Mutating a minibinder against a Burkholderia DUF2591 protein

The target is a DUF2591 domain-containing protein from Burkholderia.

Target sequence: MPPMRTDDLDSRELDYWTARALARDDLPIAFVALEPALVVTFSNGTAARMDARFAPSSRWADATDVLDRLIDVRSARDAHGTLSCVATFDADGTACAAREGHGSGPNLRTALLRAFVRARFGDEVEAMPGEPHVVRHGKLTRHEQGEPIPPHGPRDAEPEPNTIGSLPRQ

Starting binder, 64 residues: SYRRFYYFIEYPKGKPGVVLEIDEDATVEEAKEAVKLAAEKYGDIISPEVEDAFDLAIELLYAQ

Structure prediction before any mutation:
Amino acid sequence: MPPMRTDDLDSRELDYWTARALARDDLPIAFVALEPALVVTFSNGTAARMDARFAPSSRWADATDVLDRLIDVRSARDAHGTLSCVATFDADGTACAAREGHGSGPNLRTALLRAFVRARFGDEVEAMPGEPHVVRHGKLTRHEQGEPIPPHGPRDAEPEPNTIGSLPRQ
Amino acid sequence: SYRRFYYFIEYPKGKPGVVLEIDEDATVEEAKEAVKLAAEKYGDIISPEVEDAFDLAIELLYAQ
Repeated sequence: MPPMRTDDLDSRELDYWTARALARDDLPIAFVALEPALVVTFSNGTAARMDARFAPSSRWADATDVLDRLIDVRSARDAHGTLSCVATFDADGTACAAREGHGSGPNLRTALLRAFVRARFGDEVEAMPGEPHVVRHGKLTRHEQGEPIPPHGPRDAEPEPNTIGSLPRQ
Repeated sequence: SYRRFYYFIEYPKGKPGVVLEIDEDATVEEAKEAVKLAAEKYGDIISPEVEDAFDLAIELLYAQ
């Protein structure tokens, strides 16, 4: 699959790379299901939180973790309604790792998510993988060693991919 | 004593609005927290007016 420009990310691709950008390099992130919506397990080192439908590209309620990283933003809207922004993020939760990104979109949420992904990964990202996987230390880990994706969570909106158990969202 | 700032997002007549309540004396950090809590509460509302209200609030609070 060809790489994607960060400013072209939308829908599940934007959701996927936003989750990847939220993940710390020293902590795993699991993509339990990729369709019809992302099921993502975030780790904070002592516990895991599963989002049964992680969709910051569609709603502000899922973008609040990105707001937690936001330091400042400057934005402008052109005559056609396209919003562009330049934003600075605390990429790893410390002010020493502040990184600037820029993005554009139909609204600030989209522009900020693209800026956030760009601040972490640059102007291009790889195509979203098509299979459930875990990312550890920035690298994908498959099920080749017999590691099952644990069953978590109830079925939400009746997803058809693998269902795994979850920790309650805190 | 505190005074409150209100951001009111009106829909066309007969539809519910979104109200962002921020104390007039709130610090910038308290106002940022209030916006994040409002995003959790109202962030499932998909409309241009709600998007514009959050866009404006975030632009104002995080501008440097």

Every structure and outcome here is a computer prediction, and none has been confirmed by experiment.

True or false: the E51K mutant is predicted to outperform the starting binder, our first reference. Glu51, in the binder's second helix, hydrogen-bonds to the target's Trp60 and forms a salt bridge with its Arg109.

Result: False; it is predicted to do far worse, and cannot be placed reliably on the target. Reversing the charge probably turns attraction to Arg109 into repulsion.

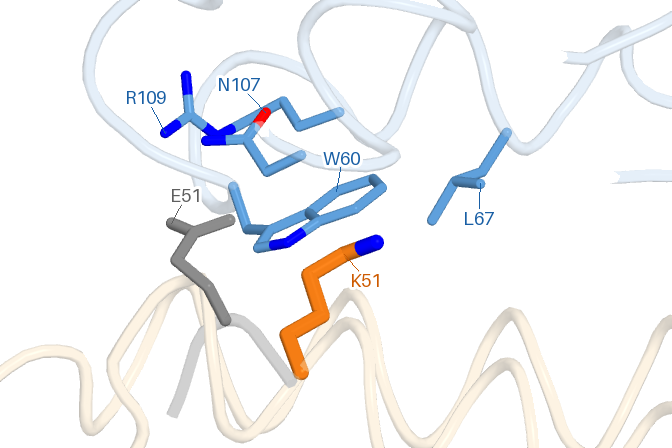
E51K near the target's Trp60 and Arg109, with the old side chain gray, the new one orange and target residues blue. Throughout, dashed lines are the polar contacts of just the one model drawn; the text counts only contacts that most of the models share.

Does predicted binding survive E59Y intact? Glu59, also in the binder's second helix, hydrogen-bonds to Ser75 on a target strand.

Result: No, it weakens sharply, leaving the binder's position uncertain. A bulky, neutral ring may be unable to reproduce glutamate's polar contact.

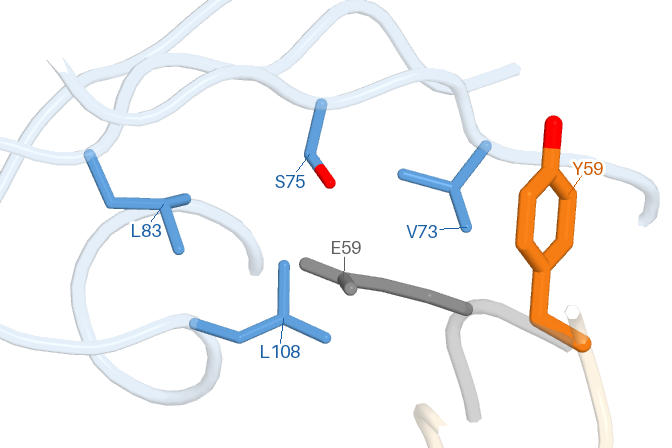
E59Y with the target's Val73, Ser75 and Leu83.

Would a mutant combining P12E, I58L and Y62T be expected to bind better or worse? The binder's loop residue Pro12 has no consistent target contact. In its second helix, Ile58 packs against the target's Trp60, Leu67 and Leu108, while Tyr62 rests on Leu70 and Asp72 and shares a backbone hydrogen bond with Val73.

Result: Better, and this mutant becomes the reference. The binder shifts, with Leu58 retaining the target's Trp60 and Leu108. Thr62 packs on Val73 and hydrogen-bonds to Ser75 through both backbone and side chain, while Glu12 makes no lasting contact. Elsewhere, the binder's Lys32 bonds to the backbone of target Leu67 and Leu70, and its Val35 meets Trp60. Its Asp55 leaves Leu108, and its Glu59 loses the earlier bond to Ser75. Threonine may suit the strand edge, but no single mutation can be credited.

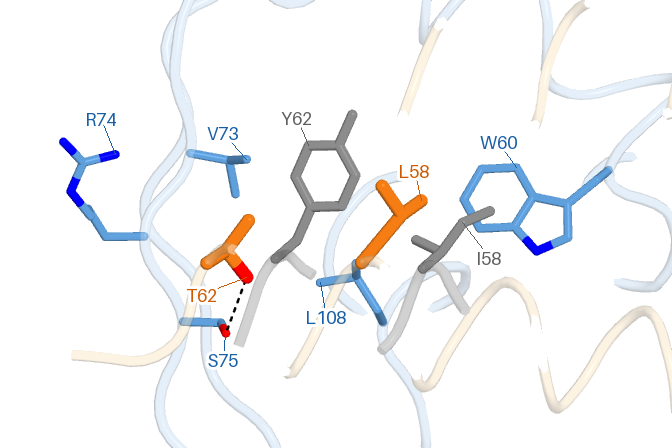
Y62T and I58L with the target's Trp60, Val73, Ser75 and Leu108.

Is L58A a predicted gain, loss or wash? The binder's Leu58 lies against the target's Trp60 and Leu108.

Result: A large loss, with no dependable model of the complex. Alanine is probably too small to fill the hydrophobic space that leucine or isoleucine occupies.

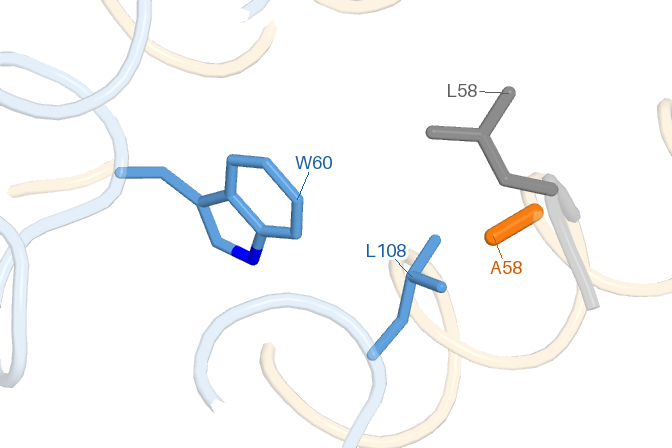
L58A beside the target's Trp60 and Leu108.

Is predicted binding lower or higher after A63P? Ala63, in the binder's C-terminal tail, only grazes the target's Ser75.

Result: Much lower, and no clear binding position emerges. Proline restricts the backbone and lacks an amide hydrogen, so it may disturb the neighbouring Thr62's pairing with the target strand.

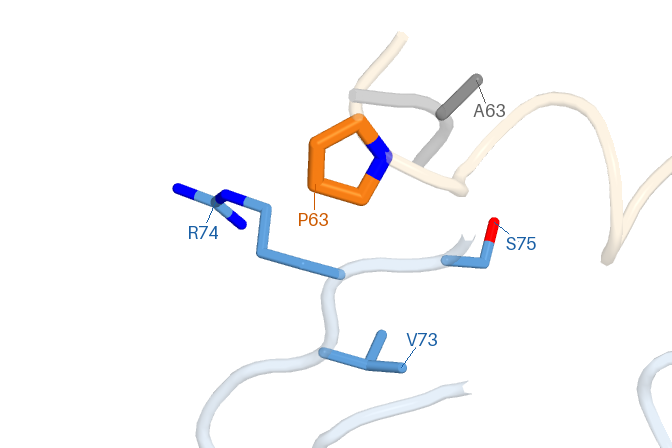
A63P beside the target's Val73, Arg74 and Ser75.

Would E59D tighten or loosen the modelled grip? In the current reference, the binder's Glu59 forms a salt bridge with the target's Arg77, packs on Leu83 and has a backbone hydrogen bond to Ser75.

Result: Loosen it greatly; the model cannot settle on a complex. Aspartate keeps the charge but is one carbon shorter. Together with the tyrosine result, this suggests a need for both charge and reach.

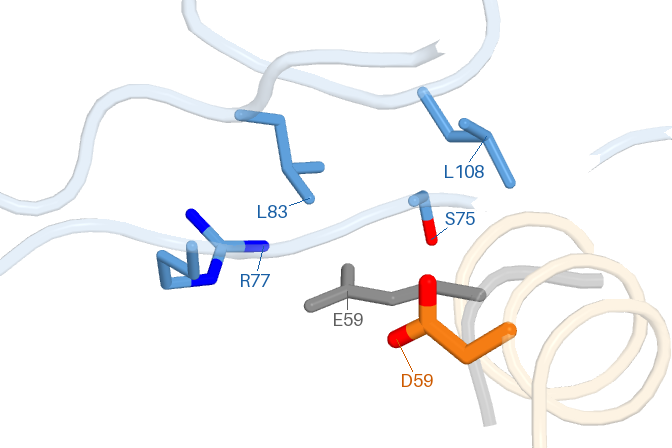
E59D with the target's Ser75, Arg77 and Leu83.

True or false: D55E is predicted to outperform the reference. Asp55, in the binder's second helix, packs on the target's Trp60 and Asn107, hydrogen-bonds to Trp60 and the Arg109 backbone, and pairs with Arg109's charge.

Result: False; it is predicted to fall far behind, without a reliable placement. The extra carbon probably pushes the carboxylate beyond a closely fitted set of partners.

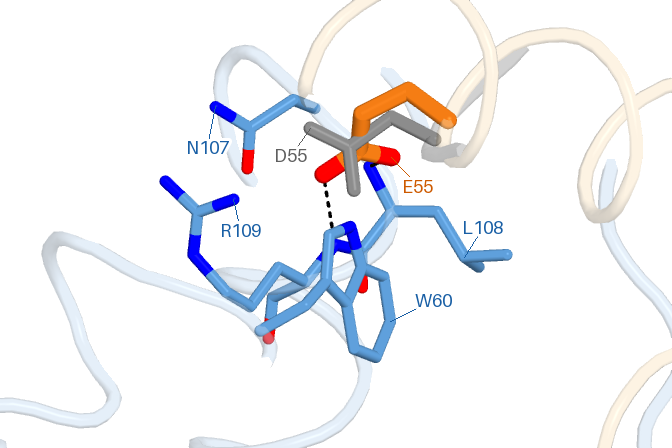
D55E among the target's Trp60, Asn107 and Arg109.

Does predicted binding come through G43L intact? Gly43, in the loop between the binder's helices, makes a backbone hydrogen bond to the target's Arg59.

Result: No, it drops steeply, and the binding position becomes unclear. A branched, hydrophobic side chain may be a poor match for a loop beside a charged arginine.

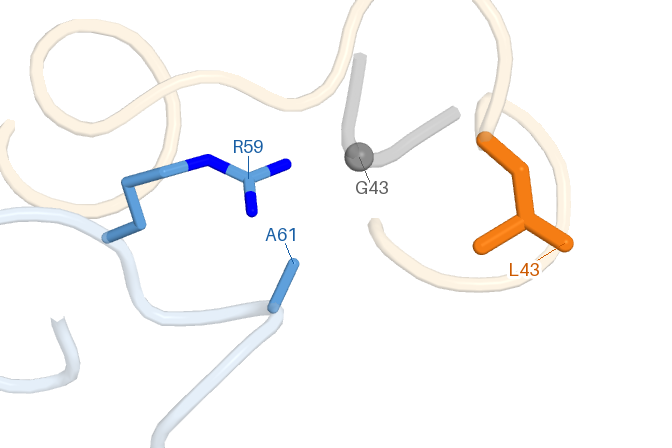
G43L near the target's Arg59 and Ala61.

Would G43E be expected to bind better or worse than the reference? It replaces the same binder glycine, whose backbone bonds to the target's Arg59.

Result: Better, and it becomes the reference. Glu43 packs on the target's Ala61, despite lying near the like-charged Asp62. As the binder shifts, its Val28 reaches Val73, Glu51 gains a backbone bond to Trp60, and Asp55 packs on Arg109. Its Ala39 leaves Ala61, and Asp44 loses a salt bridge to Arg59. The position evidently has room for a side chain, and an acid may suit the nearby Arg59 better than leucine does.

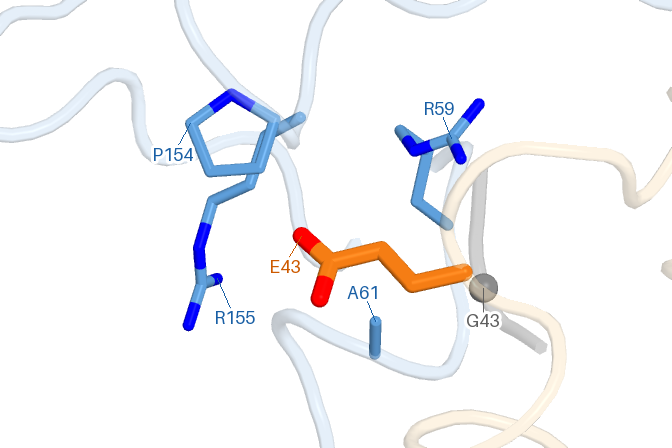
G43E with the target's Arg59, Ala61 and Arg155.

Gain, loss or wash: what is predicted for V28L? Val28, in the binder's first helix, touches the target's Val73.

Result: A wash, so the reference stays. The binder moves, and Leu28 reaches the target's Leu70 and Asp72 as well as Val73. Touching more of the target does not necessarily improve a design.

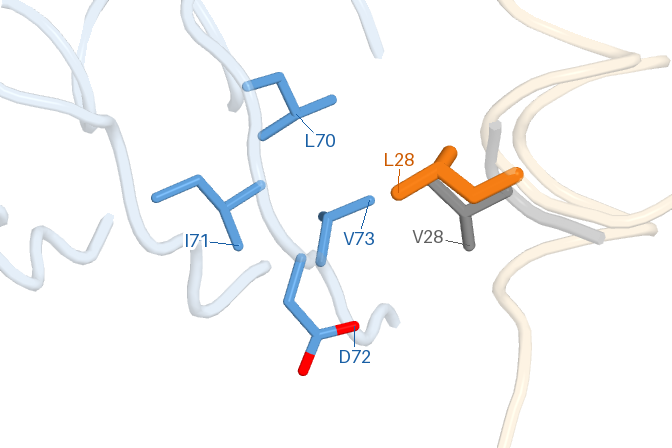
V28L with the target's Leu70, Asp72 and Val73.

Does V28A leave predicted binding lower or higher? This shortens the same binder valine that rests on the target's Val73.

Result: Far lower, with no trustworthy complex. Since leucine is tolerated, the position seems to need a minimum of hydrophobic bulk, either to meet the target or to support the binder's fold.

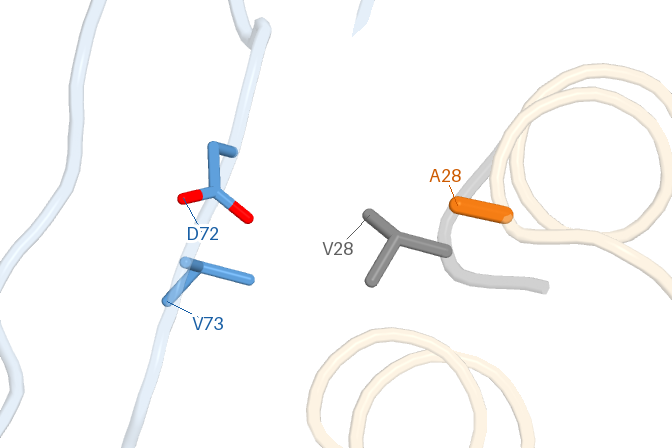
V28A beside the target's Asp72 and Val73.

Is F5R expected to tighten or loosen the grip? Phe5, in the binder's first strand, has no regular contact with the target.

Result: Loosen it considerably. Arg5 makes no regular contact either, though the binder shifts and its Gln64 meets the target's Arg74. The contacts do not explain the loss; replacing an aromatic ring with a charge may unsettle the fold.

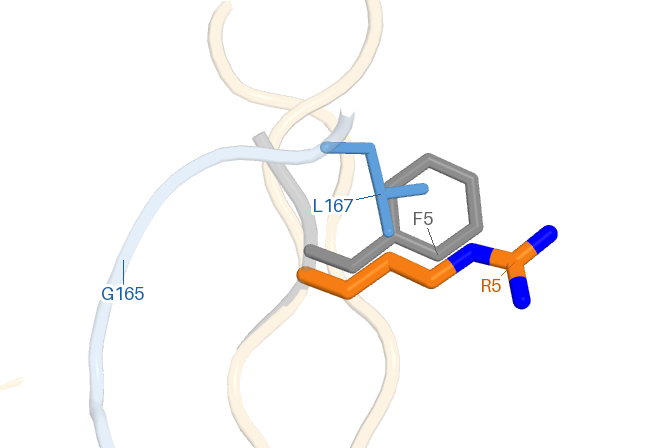
F5R with the target's Gly165 and Leu167.

True or false: V35A is predicted to beat the reference. Val35, in the binder's first helix, packs against the target's Trp60 and Leu67.

Result: False; predicted binding is far poorer, and the binder has no secure position. Removing two methyl groups likely leaves a gap against this hydrophobic patch.

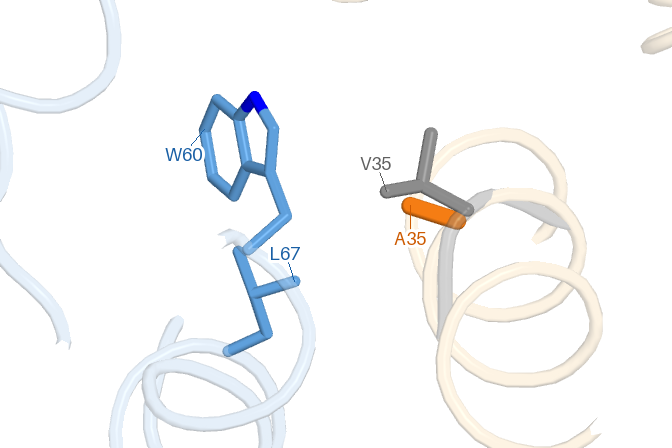
V35A beside the target's Trp60 and Leu67.

Does modelled binding survive D44Y intact? The binder's loop residue Asp44 no longer makes a consistent target contact in the reference.

Result: No, it weakens greatly, and the complex becomes uncertain. No lost contact accounts for this, but aspartate may help shape the loop.

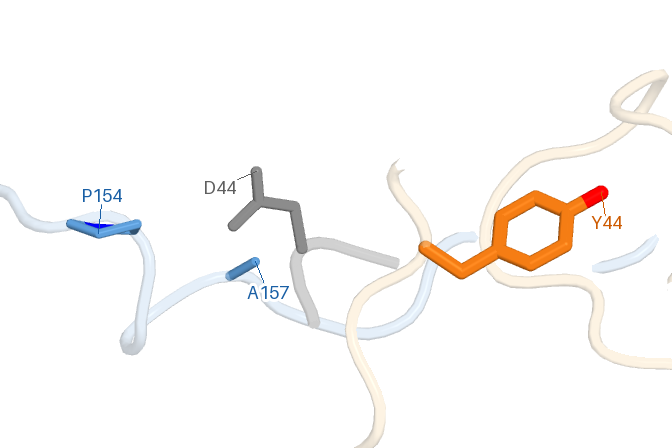
D44Y with the target's Pro154 and Ala157.

Should we expect E12D to bind better or worse? Glu12 sits in a binder loop without a stable target partner.

Result: Worse, though less drastically than D44Y. Asp12 also lacks a partner. The binder's Gln64 gains contact with the target's Arg74, while its Glu51 loses a backbone bond to Trp60. Any effect is probably indirect.

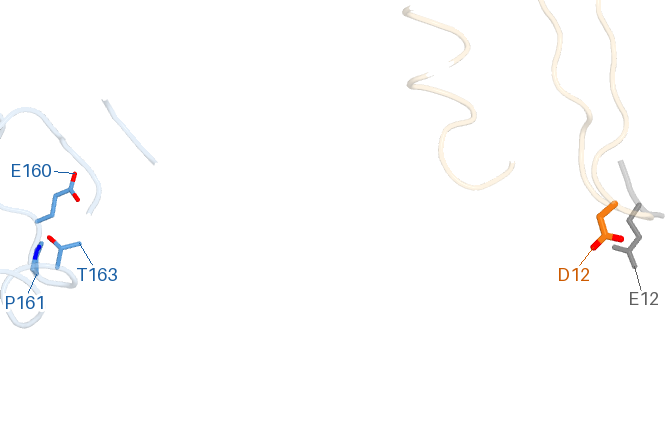
E12D with the target's Glu160, Pro161 and Thr163.

Does the prediction make D44A a gain, a loss or a wash? This trims the binder's loop aspartate, which has no steady hold on the target.

Result: A heavy loss, with no convincing placement. Both a large and a small replacement do badly, which points to aspartate itself, perhaps for its charge or for hydrogen bonds within the loop.

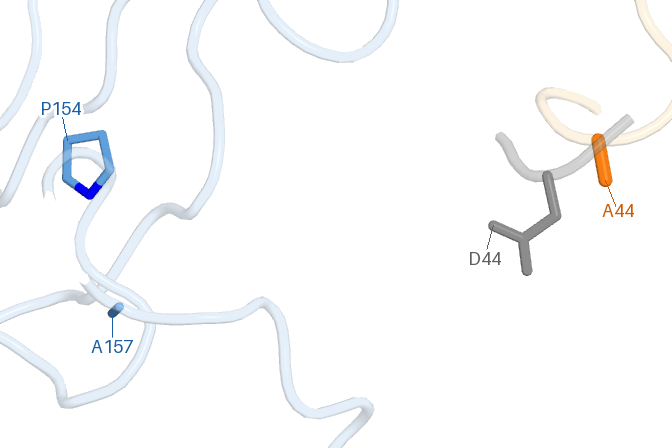
D44A with the target's Pro154 and Ala157.

Is predicted binding lower or higher with E43F, I45L and E51Q together? In the binder's loop, Glu43 packs on the target's Ala61 near Asp62, and Ile45 just brushes Pro159. The binder's Glu51 packs on Arg59 and Trp60, hydrogen-bonds with Trp60 and forms a salt bridge with Arg109.

Result: Much lower, and the model finds no firm arrangement. Losing the charge at 51 would fit the E51K result, and a hydrophobic residue at 43 would fit G43L, but the three effects cannot be separated.

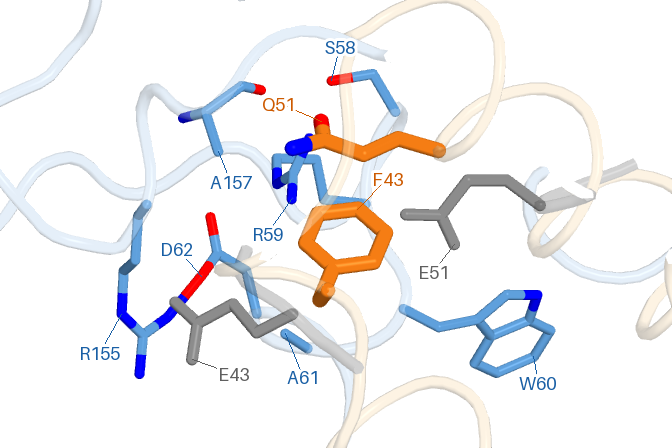
E51Q and E43F with the target's Arg59, Trp60, Ala61 and Asp62.

Would L61V tighten or loosen the predicted grip? Leu61, in the binder's second helix, has no persistent target contact.

Result: Tighten it, making this the reference. Val61 has none either, but the binder shifts and its Lys32 now packs on the target's Leu70. The smaller side chain may change how the binder's helices sit together.

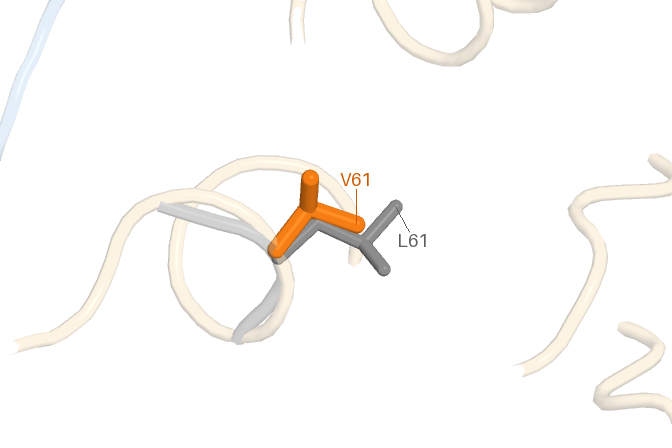
L61V, with no target residue close enough to be drawn.

True or false: F54Y is predicted to outperform the reference. Phe54, in the binder's second helix, packs against the target's Trp60.

Result: True, and it becomes the reference. Tyr54 keeps the Trp60 contact. The binder shifts, and its Glu43 gains a backbone hydrogen bond to the target's Arg59 while giving up a salt bridge to that residue, contact with Ala61 and its closeness to Asp62. The new hydroxyl shows no bond to the target, so the benefit may come from this repositioning.

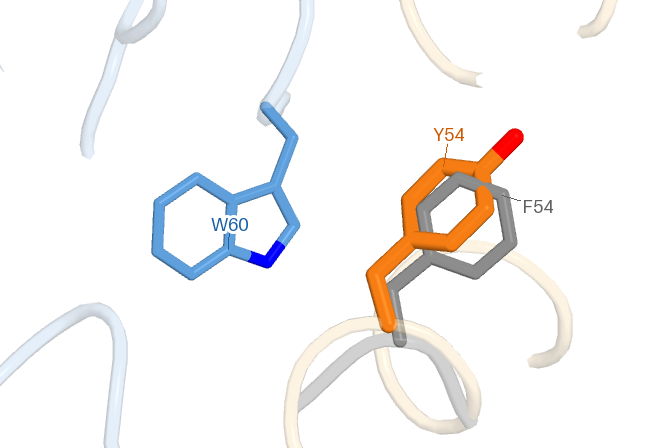
F54Y beside the target's Trp60.

This last reference is the best design overall. It carries P12E, G43E, F54Y, I58L, L61V and Y62T, has a confidently modelled interface, and is predicted to bind far better than the starting binder.

Final sequence: SYRRFYYFIEYEKGKPGVVLEIDEDATVEEAKEAVKLAAEKYEDIISPEVEDAYDLALELVTAQ

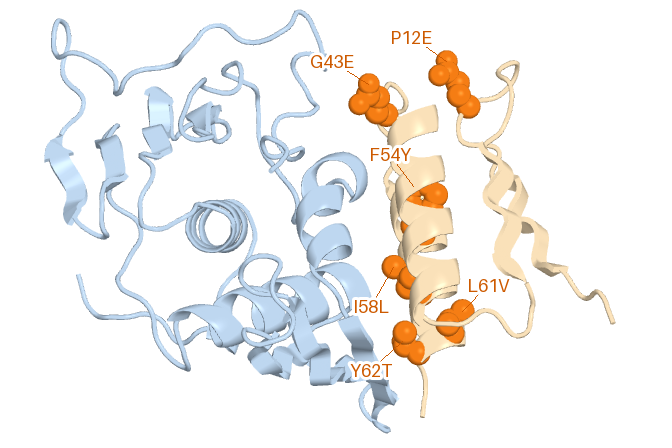
The whole final complex, with the target pale blue, the binder pale orange and side chains that differ from the start as orange spheres.

The predictions favor a binder that surrounds the target's Trp60 with hydrophobic side chains: valine at 35, an aromatic ring at 54, with tyrosine preferred to phenylalanine, and leucine at 58, which also meets the target's Leu108. Alanine is disfavored at 35 and 58. It is also disfavored at binder position 28, where valine and leucine do about equally well.

Around that patch, they favor acids of particular lengths. The binder's Glu51 and Asp55 engage the target's Arg109, and its Glu59 reaches Arg77. Avoid a positive charge at 51, a longer acid at 55, and a shorter acid or tyrosine at 59. On the first helix, the binder's Lys32 bonds to the backbone of target Leu67 and Leu70, and its Lys36 pairs with Asp68, though neither lysine was varied. The binder's Thr62 and Gln64 pair with the target strand at Ser75, and proline between them is disfavored.

Beside the target's Arg59, the predictions prefer glutamate at binder position 43 to glycine or leucine. They also favor keeping the binder's Phe5, Glu12, Asp44 and Val61, which appear to matter even without steady contact with the target.